Nanobody variants against a bacterial C-deglycosylation enzyme beta subunit

A tyrosine stood out in one loop of the target, the beta subunit of a bacterial C-deglycosylation enzyme, at the head of a hydrophobic stretch that led into a strand.

Target sequence: MFDKMMLCDEGFENIVENGETIGFALLARLPYYRGLGLSMIEDIGLTVDGVPVARGDVRFSVRGRSWTLDEMETEYGDRWNFGEKAKVTVLRPGGLTPGAHKVEIAVRMRVSYLPFVPTTKTGRELQLAA

Starting binder, a 126-residue nanobody (VHH): EVQLVESGGGVVQPGGSLRLSCAASGFTLSDYIMYWYRQAAGIERELIASITPGGTIYYVDSVKGRFTISRDNSENTMYLQMNSLRAEDTGLYYCARVKLYLEGGRWVIYPDDEYWGQGTLVTVSS

Computed backbone of the complex, before any changes:
Amino acid sequence: MFDKMMLCDEGFENIVENGETIGFALLARLPYYRGLGLSMIEDIGLTVDGVPVARGDVRFSVRGRSWTLDEMETEYGDRWNFGEKAKVTVLRPGGLTPGAHKVEIAVRMRVSYLPFVPTTKTGRELQLAA
Amino acid sequence: EVQLVESGGGVVQPGGSLRLSCAASGFTLSDYIMYWYRQAAGIERELIASITPGGTIYYVDSVKGRFTISRDNSENTMYLQMNSLRAEDTGLYYCARVKLYLEGGRWVIYPDDEYWGQGTLVTVSS
């Protein structure tokens, strides 16, 4: 189901600035039935090859703007739209080696129709090009 | 193999009633959280009602007292009885399924296990 795919096949790549690999990025869709304001995103957790990524190393980008996860919590003027591919960047000197990597993404959303906030997650193998 | 098919939509006067059906195939409906959503033109999709495997029911405030969710497990079908319909209830109505998993003391949703129907149109014309 295309509208349910959190991790996109495309966009898994190392990020280079000033000749140095500063980290890697992936594309993700909001795992919800509609768009949400960014302030409703409680967490975006990543695990790569079984190693969790620190919250402070995550950057979220849509439509040319970027936030830390902490900045998103008070961002009342922008959204993660339904079906929109957000760029999730991980600061990691040297990035990832080319080839297959197991990626798990877990999103917590501040929506209260259940007596608890579930963790919505998926895992996929993604291919990083050389 | 997994299918959800909504039916029962149509045109109705304000104050009228409709009963929507969500027929499930390829899975046992009572093992999943089942949802009703709606989407009016120019408005984002809205969750309106849900029922858990254990029978716990939720309604959004705008439909409480007017809409009733139910299911018939022998027919593998969920229903939405809509009474006292208003113009603002106009929209495309969808059903969906979700399963909760308990992992490490936390409830987890896997979006790959979520399925949606194609929708049935409800028009309430004044």

All structures and binding outcomes here came from prediction, and nothing was measured. Residues were numbered sequentially along each chain, not by an antibody scheme. Each mutant carried replacements in the binder and was compared with the best design so far, initially the starting design, which could not be placed reliably on the target.

1. After W107T+Y110R+P111L in CDR3, the binder was predicted to bind more loosely. The loop lost aromatic rings and a proline, but neither version had a dependable pose, so no contact explained the decline.

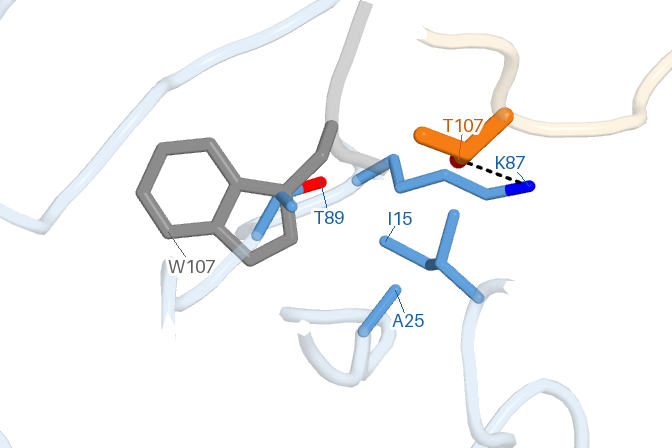
W107T near target I15, A25, K87 and T89, with the old binder laid onto the new pose, the old side chain gray, the new one orange and target residues blue. Here and below, any dashes link polar atoms that lie close in one sampled model; the description keeps to bonds found in a majority of the models.

2. Within the binder, Y58R+R106Y decreased the predicted affinity for the target. The replacements put a positive charge in CDR2 and traded one in CDR3 for an aromatic ring. The binding mode stayed uncertain, and the mutant was dropped.

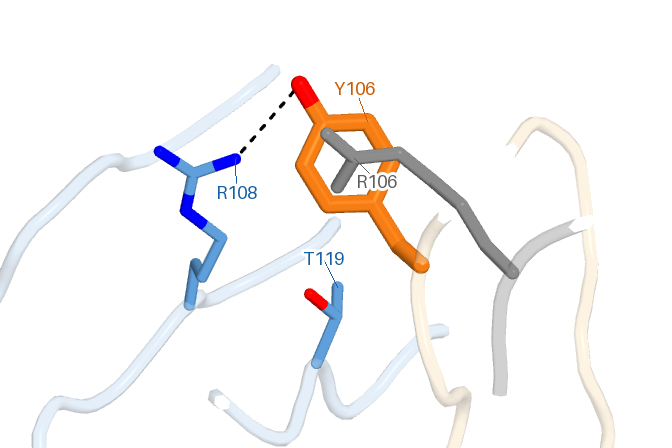
R106Y with target R108 and T119.

3. Y35P in CDR1 was expected to make the nanobody a looser binder than the starting design. Proline removed a ring and a backbone hydrogen-bond donor and may have strained the fold, though there were no trustworthy contacts to consult.

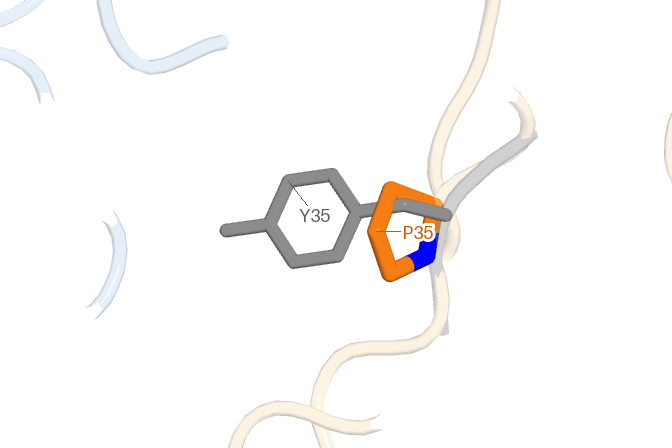
Y35P, with the old binder laid onto the new pose and no target residue near enough to draw.

4. Following V108D, the modelled complex showed impaired binding. A small hydrophobic side chain in CDR3 became an acid, but what it faced on the target remained unresolved.

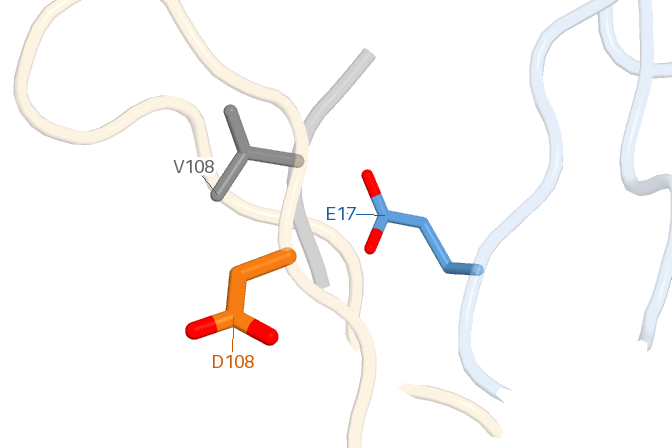
V108D near target E17, with the old binder laid onto the new pose.

5. After Y58M+E114I, the binder was predicted to hold the target more loosely. CDR2 lost a ring and CDR3 a negative charge. These aliphatic substitutes brought no settled pose, leaving the cause open.

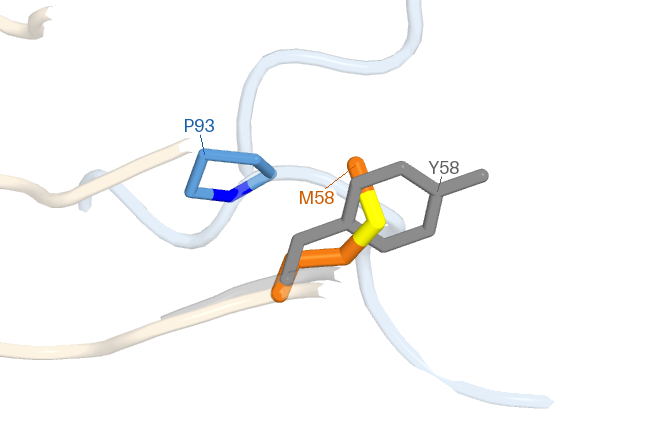
Y58M near target P93, with the old binder superimposed on the new pose.

6. The Y35E+I109L+P111G change decreased the computed affinity. It put an acid in CDR1, reshaped a hydrophobic side chain in CDR3 and probably made that loop more flexible. No credible interface emerged to separate these effects, and the starting design remained the best so far.

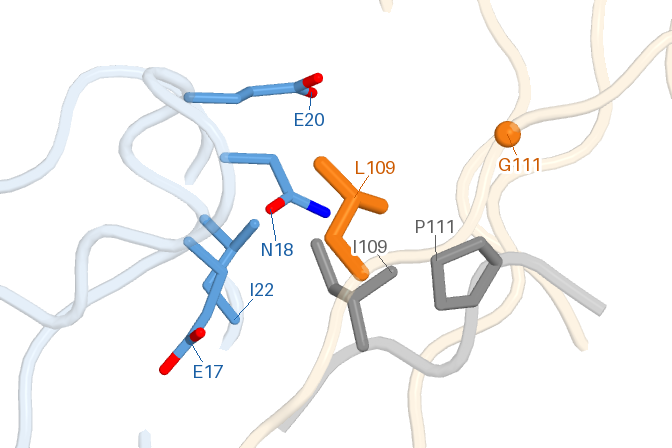
I109L+P111G near target E17, N18, E20 and I22, with the old binder laid onto the new pose.

7. W107H was predicted to make the nanobody a far tighter binder. A defined pose appeared, in which H107 of CDR3 rested against target F116 while its backbone hydrogen-bonded to that of target T119. The smaller ring plausibly fitted where the target's loop met its strand, a spot for which tryptophan may have been too bulky. This mutant became the best design so far.

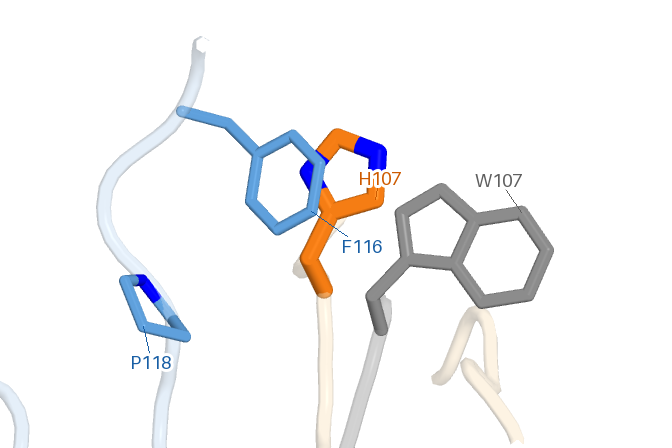
W107H with target F116 and P118.

8. Following H107T, the modelled complex showed severely impaired binding. The pose became unreliable, and with it the contacts to target F116 and T119. Threonine offered the same backbone groups as histidine, so the side chain evidently mattered: a short, branched one perhaps could not cover F116 as a compact ring did. H107 was retained.

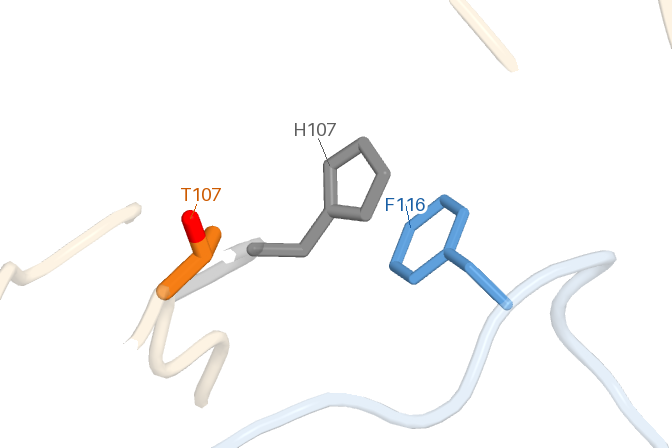
H107T beside target F116, with the mutant laid onto the earlier design's pose.

9. After Y58W+E114K, the binder was expected to bind far more loosely. Binder Y58 had hydrogen-bonded to target S112 and lain against S112 and Y113, whereas binder E114 had only grazed target F2. The mutant had no clear placement. The larger ring in CDR2, the charge reversal in CDR3 or both could have been responsible.

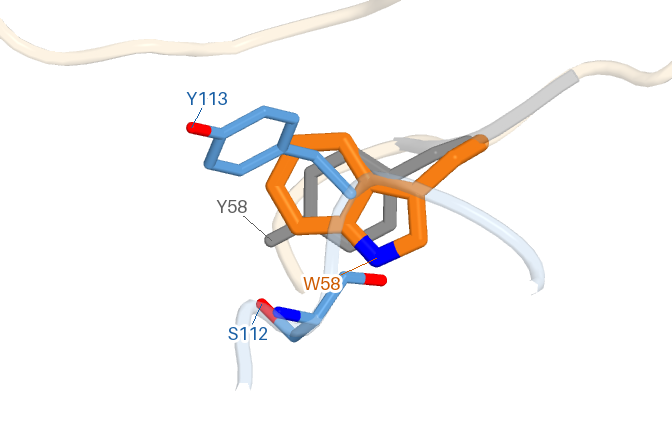
Y58W beside target S112 and Y113, with the mutant laid onto the earlier design's pose.

10. Within CDR3, E103W+H107F+I109H sharply decreased the predicted affinity. Binder E103 had formed a salt bridge with target K121, which tryptophan could not supply. Binder H107 had met target F116, and the backbone of binder I109 had paired with target T119 and K121. The pose was no longer dependable, but the loss could not be assigned to any one replacement.

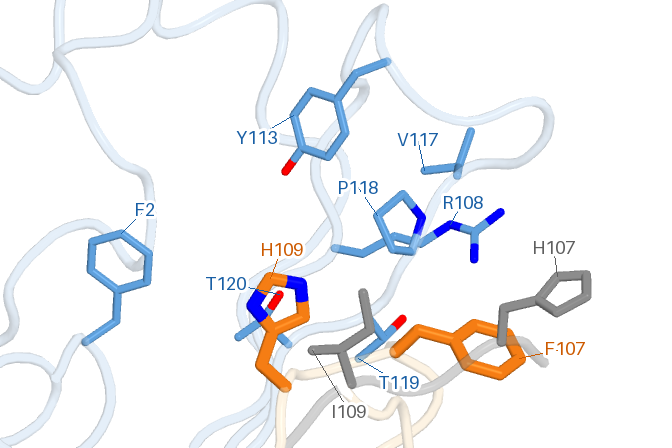
H107F+I109H on the earlier design's pose, with target residues including Y113, V117, P118 and T119.

11. Y35L+Y110F+P111V was computed to make a far looser binder than the best design so far. Binder Y35 had leaned on target Y113, binder Y110 on target K121, and binder P111 on target D3 and T120. Although all the new side chains were hydrophobic, no firm pose survived, suggesting that shape, hydroxyl groups or proline's rigidity mattered somewhere among these positions.

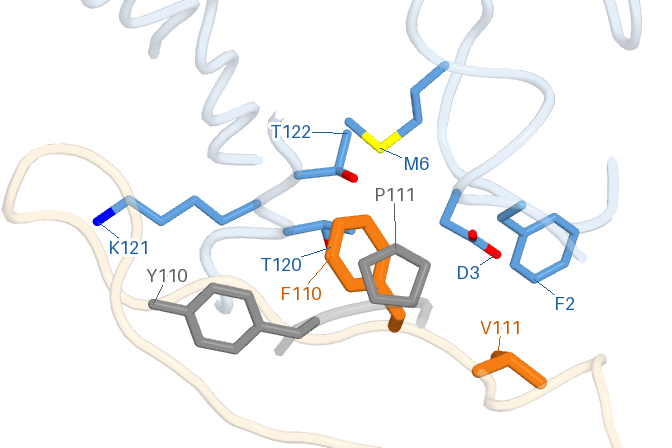
Y110F+P111V on the earlier design's pose, with target residues including D3, M6, T120 and K121.

12. Following V108L+D112H, the predicted complex showed greatly impaired binding. Binder V108 had sat against target K121, and binder D112 had lain close to the like-charged target D3. Removing that acid might have eased repulsion, yet the placement became uncertain. Leucine may have crowded the strand, or histidine may have suited its surroundings poorly.

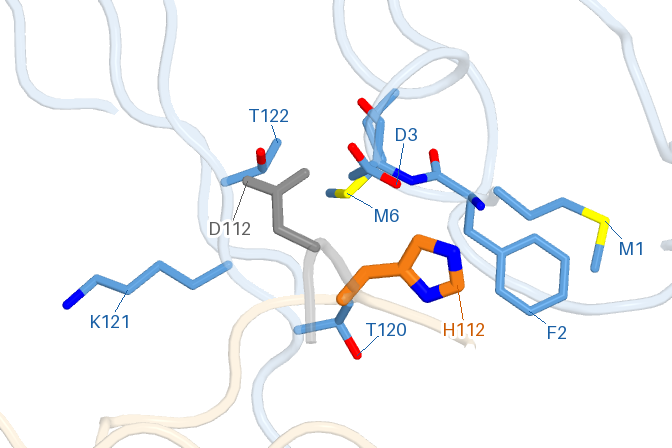
D112H on the earlier design's pose, with target residues including F2, D3, K121 and T122.

13. After T56S+D112E, the binder was predicted to bind more tightly. In CDR2, S56 touched target P115 just as threonine had. In CDR3, E112 hydrogen-bonded to target T122, and the close approach to target D3 was gone. Glutamate's extra methylene probably carried the charge to a better partner, although neither replacement was tested alone. Both were carried forward.

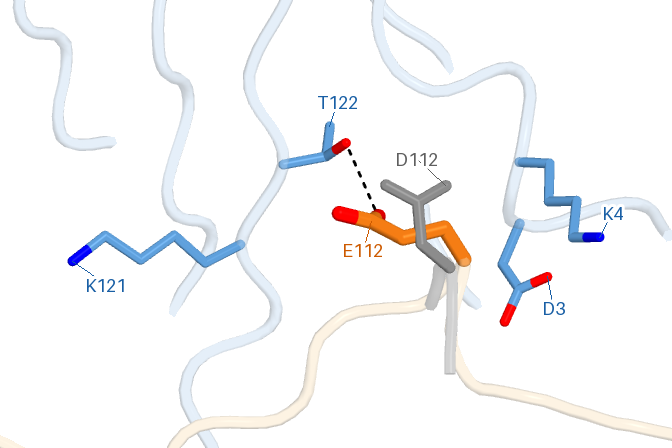
D112E with target D3, K4, K121 and T122.

14. The S50D+R106Y+I109P change greatly decreased the modelled affinity. S50 in CDR2 had hydrogen-bonded to the backbone of target Y113, binder R106 had merely brushed target T119, and binder I109 had paired with the backbone of target T119 and K121. Proline lacked the amide hydrogen for such pairing, and aspartate lacked serine's donor hydroxyl. Either could have contributed to the loss of a defined pose.

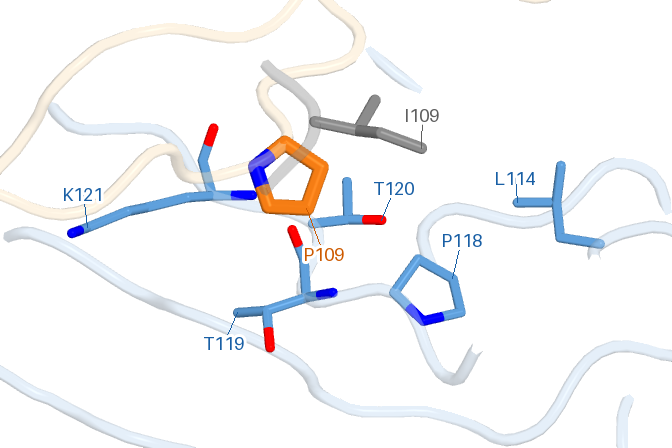
I109P on the earlier design's pose, with target L114, P118, T119, T120 and K121.

15. Y58M+I109G+Y110E was expected to make the nanobody a much looser binder. It removed the ring of binder Y58 from target S112 and Y113 and that of binder Y110 from target K121. Glycine at binder position 109 could still have paired with the target strand, but may have left CDR3 too flexible. The mutant could not be placed with confidence and was set aside.

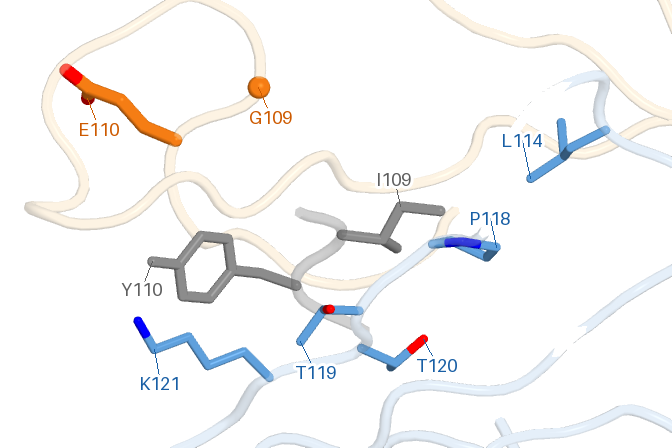
I109G+Y110E on the earlier design's pose, with target L114, P118, T119, T120 and K121.

16. Following Y58W+V98Q+I109L, the modelled complex showed greatly improved binding. Binder W58 kept the tyrosine's packing against target S112 and Y113 and added a hydrogen bond to the S112 backbone. Binder L109 preserved the pairing with target T119 and K121 and also reached target P118, perhaps because leucine branched farther from the backbone. Binder position 98 made no lasting target contact before or after. All were kept, with their separate shares unknown. Y58W and I109L had appeared in the poorer mutants 9 and 6, respectively, so the accompanying residues apparently mattered.

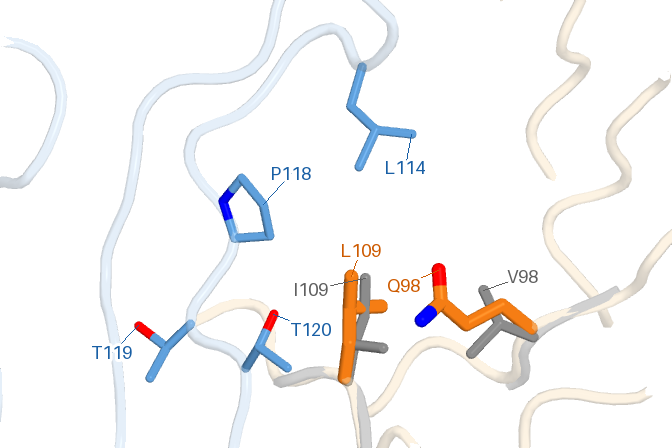
V98Q+I109L with target L114, P118, T119 and T120.

Mutant 16 was the best design overall. It differed from the start by T56S+Y58W+V98Q+W107H+I109L+D112E and was predicted to bind far more tightly, through a confidently modelled interface.

Final sequence: EVQLVESGGGVVQPGGSLRLSCAASGFTLSDYIMYWYRQAAGIERELIASITPGGSIWYVDSVKGRFTISRDNSENTMYLQMNSLRAEDTGLYYCARQKLYLEGGRHVLYPEDEYWGQGTLVTVSS

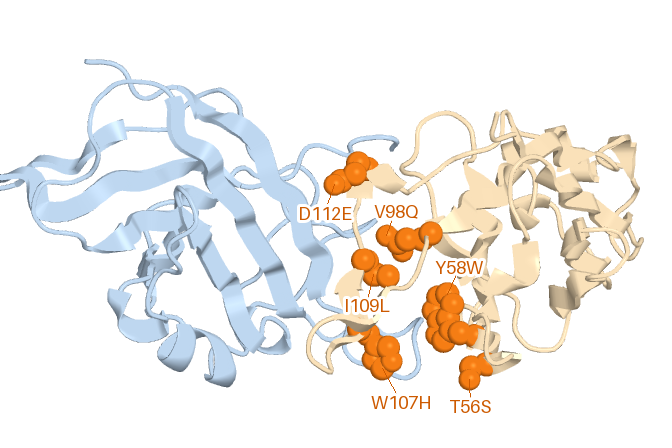
The whole final complex, with the target pale blue, the binder pale orange and side chains that differ from the start as orange spheres.

The predictions favored a CDR3 that ran along the target strand, pairing the backbone of binder positions 107 and 109 with target T119 and K121. Histidine at binder position 107, against target F116, was the best-supported choice, since it beat tryptophan and threonine in single replacements. The other preferences came from combinations: leucine at binder position 109 against target P118, and glutamate at binder position 112 to reach target T122. Target K121 was met by an acid, binder E103, and by packing from binder V108 and Y110, while binder P111 lay against target M6 and T120.

Around the target loop, the predictions favored aromatic and aliphatic side chains, with donors for exposed backbone. Binder Y35, L47 and W58 gathered around target Y113, and binder S50 and W58 bonded to the loop's main chain. Binder I33 covered target L114, the small binder residues T52 and S56 met target P115, and binder L100 adjoined target F116. The binder's framework residues Y37 and L47 also rested on target Y33.

The predictions argued most directly against a very bulky or a short, branched residue at binder position 107. With less certainty, they disfavored proline or glycine in the paired stretch of CDR3, acids at binder positions 50, 108 and 110, non-aromatic residues at binder position 58, and the loss of binder Y35, E103 or P111.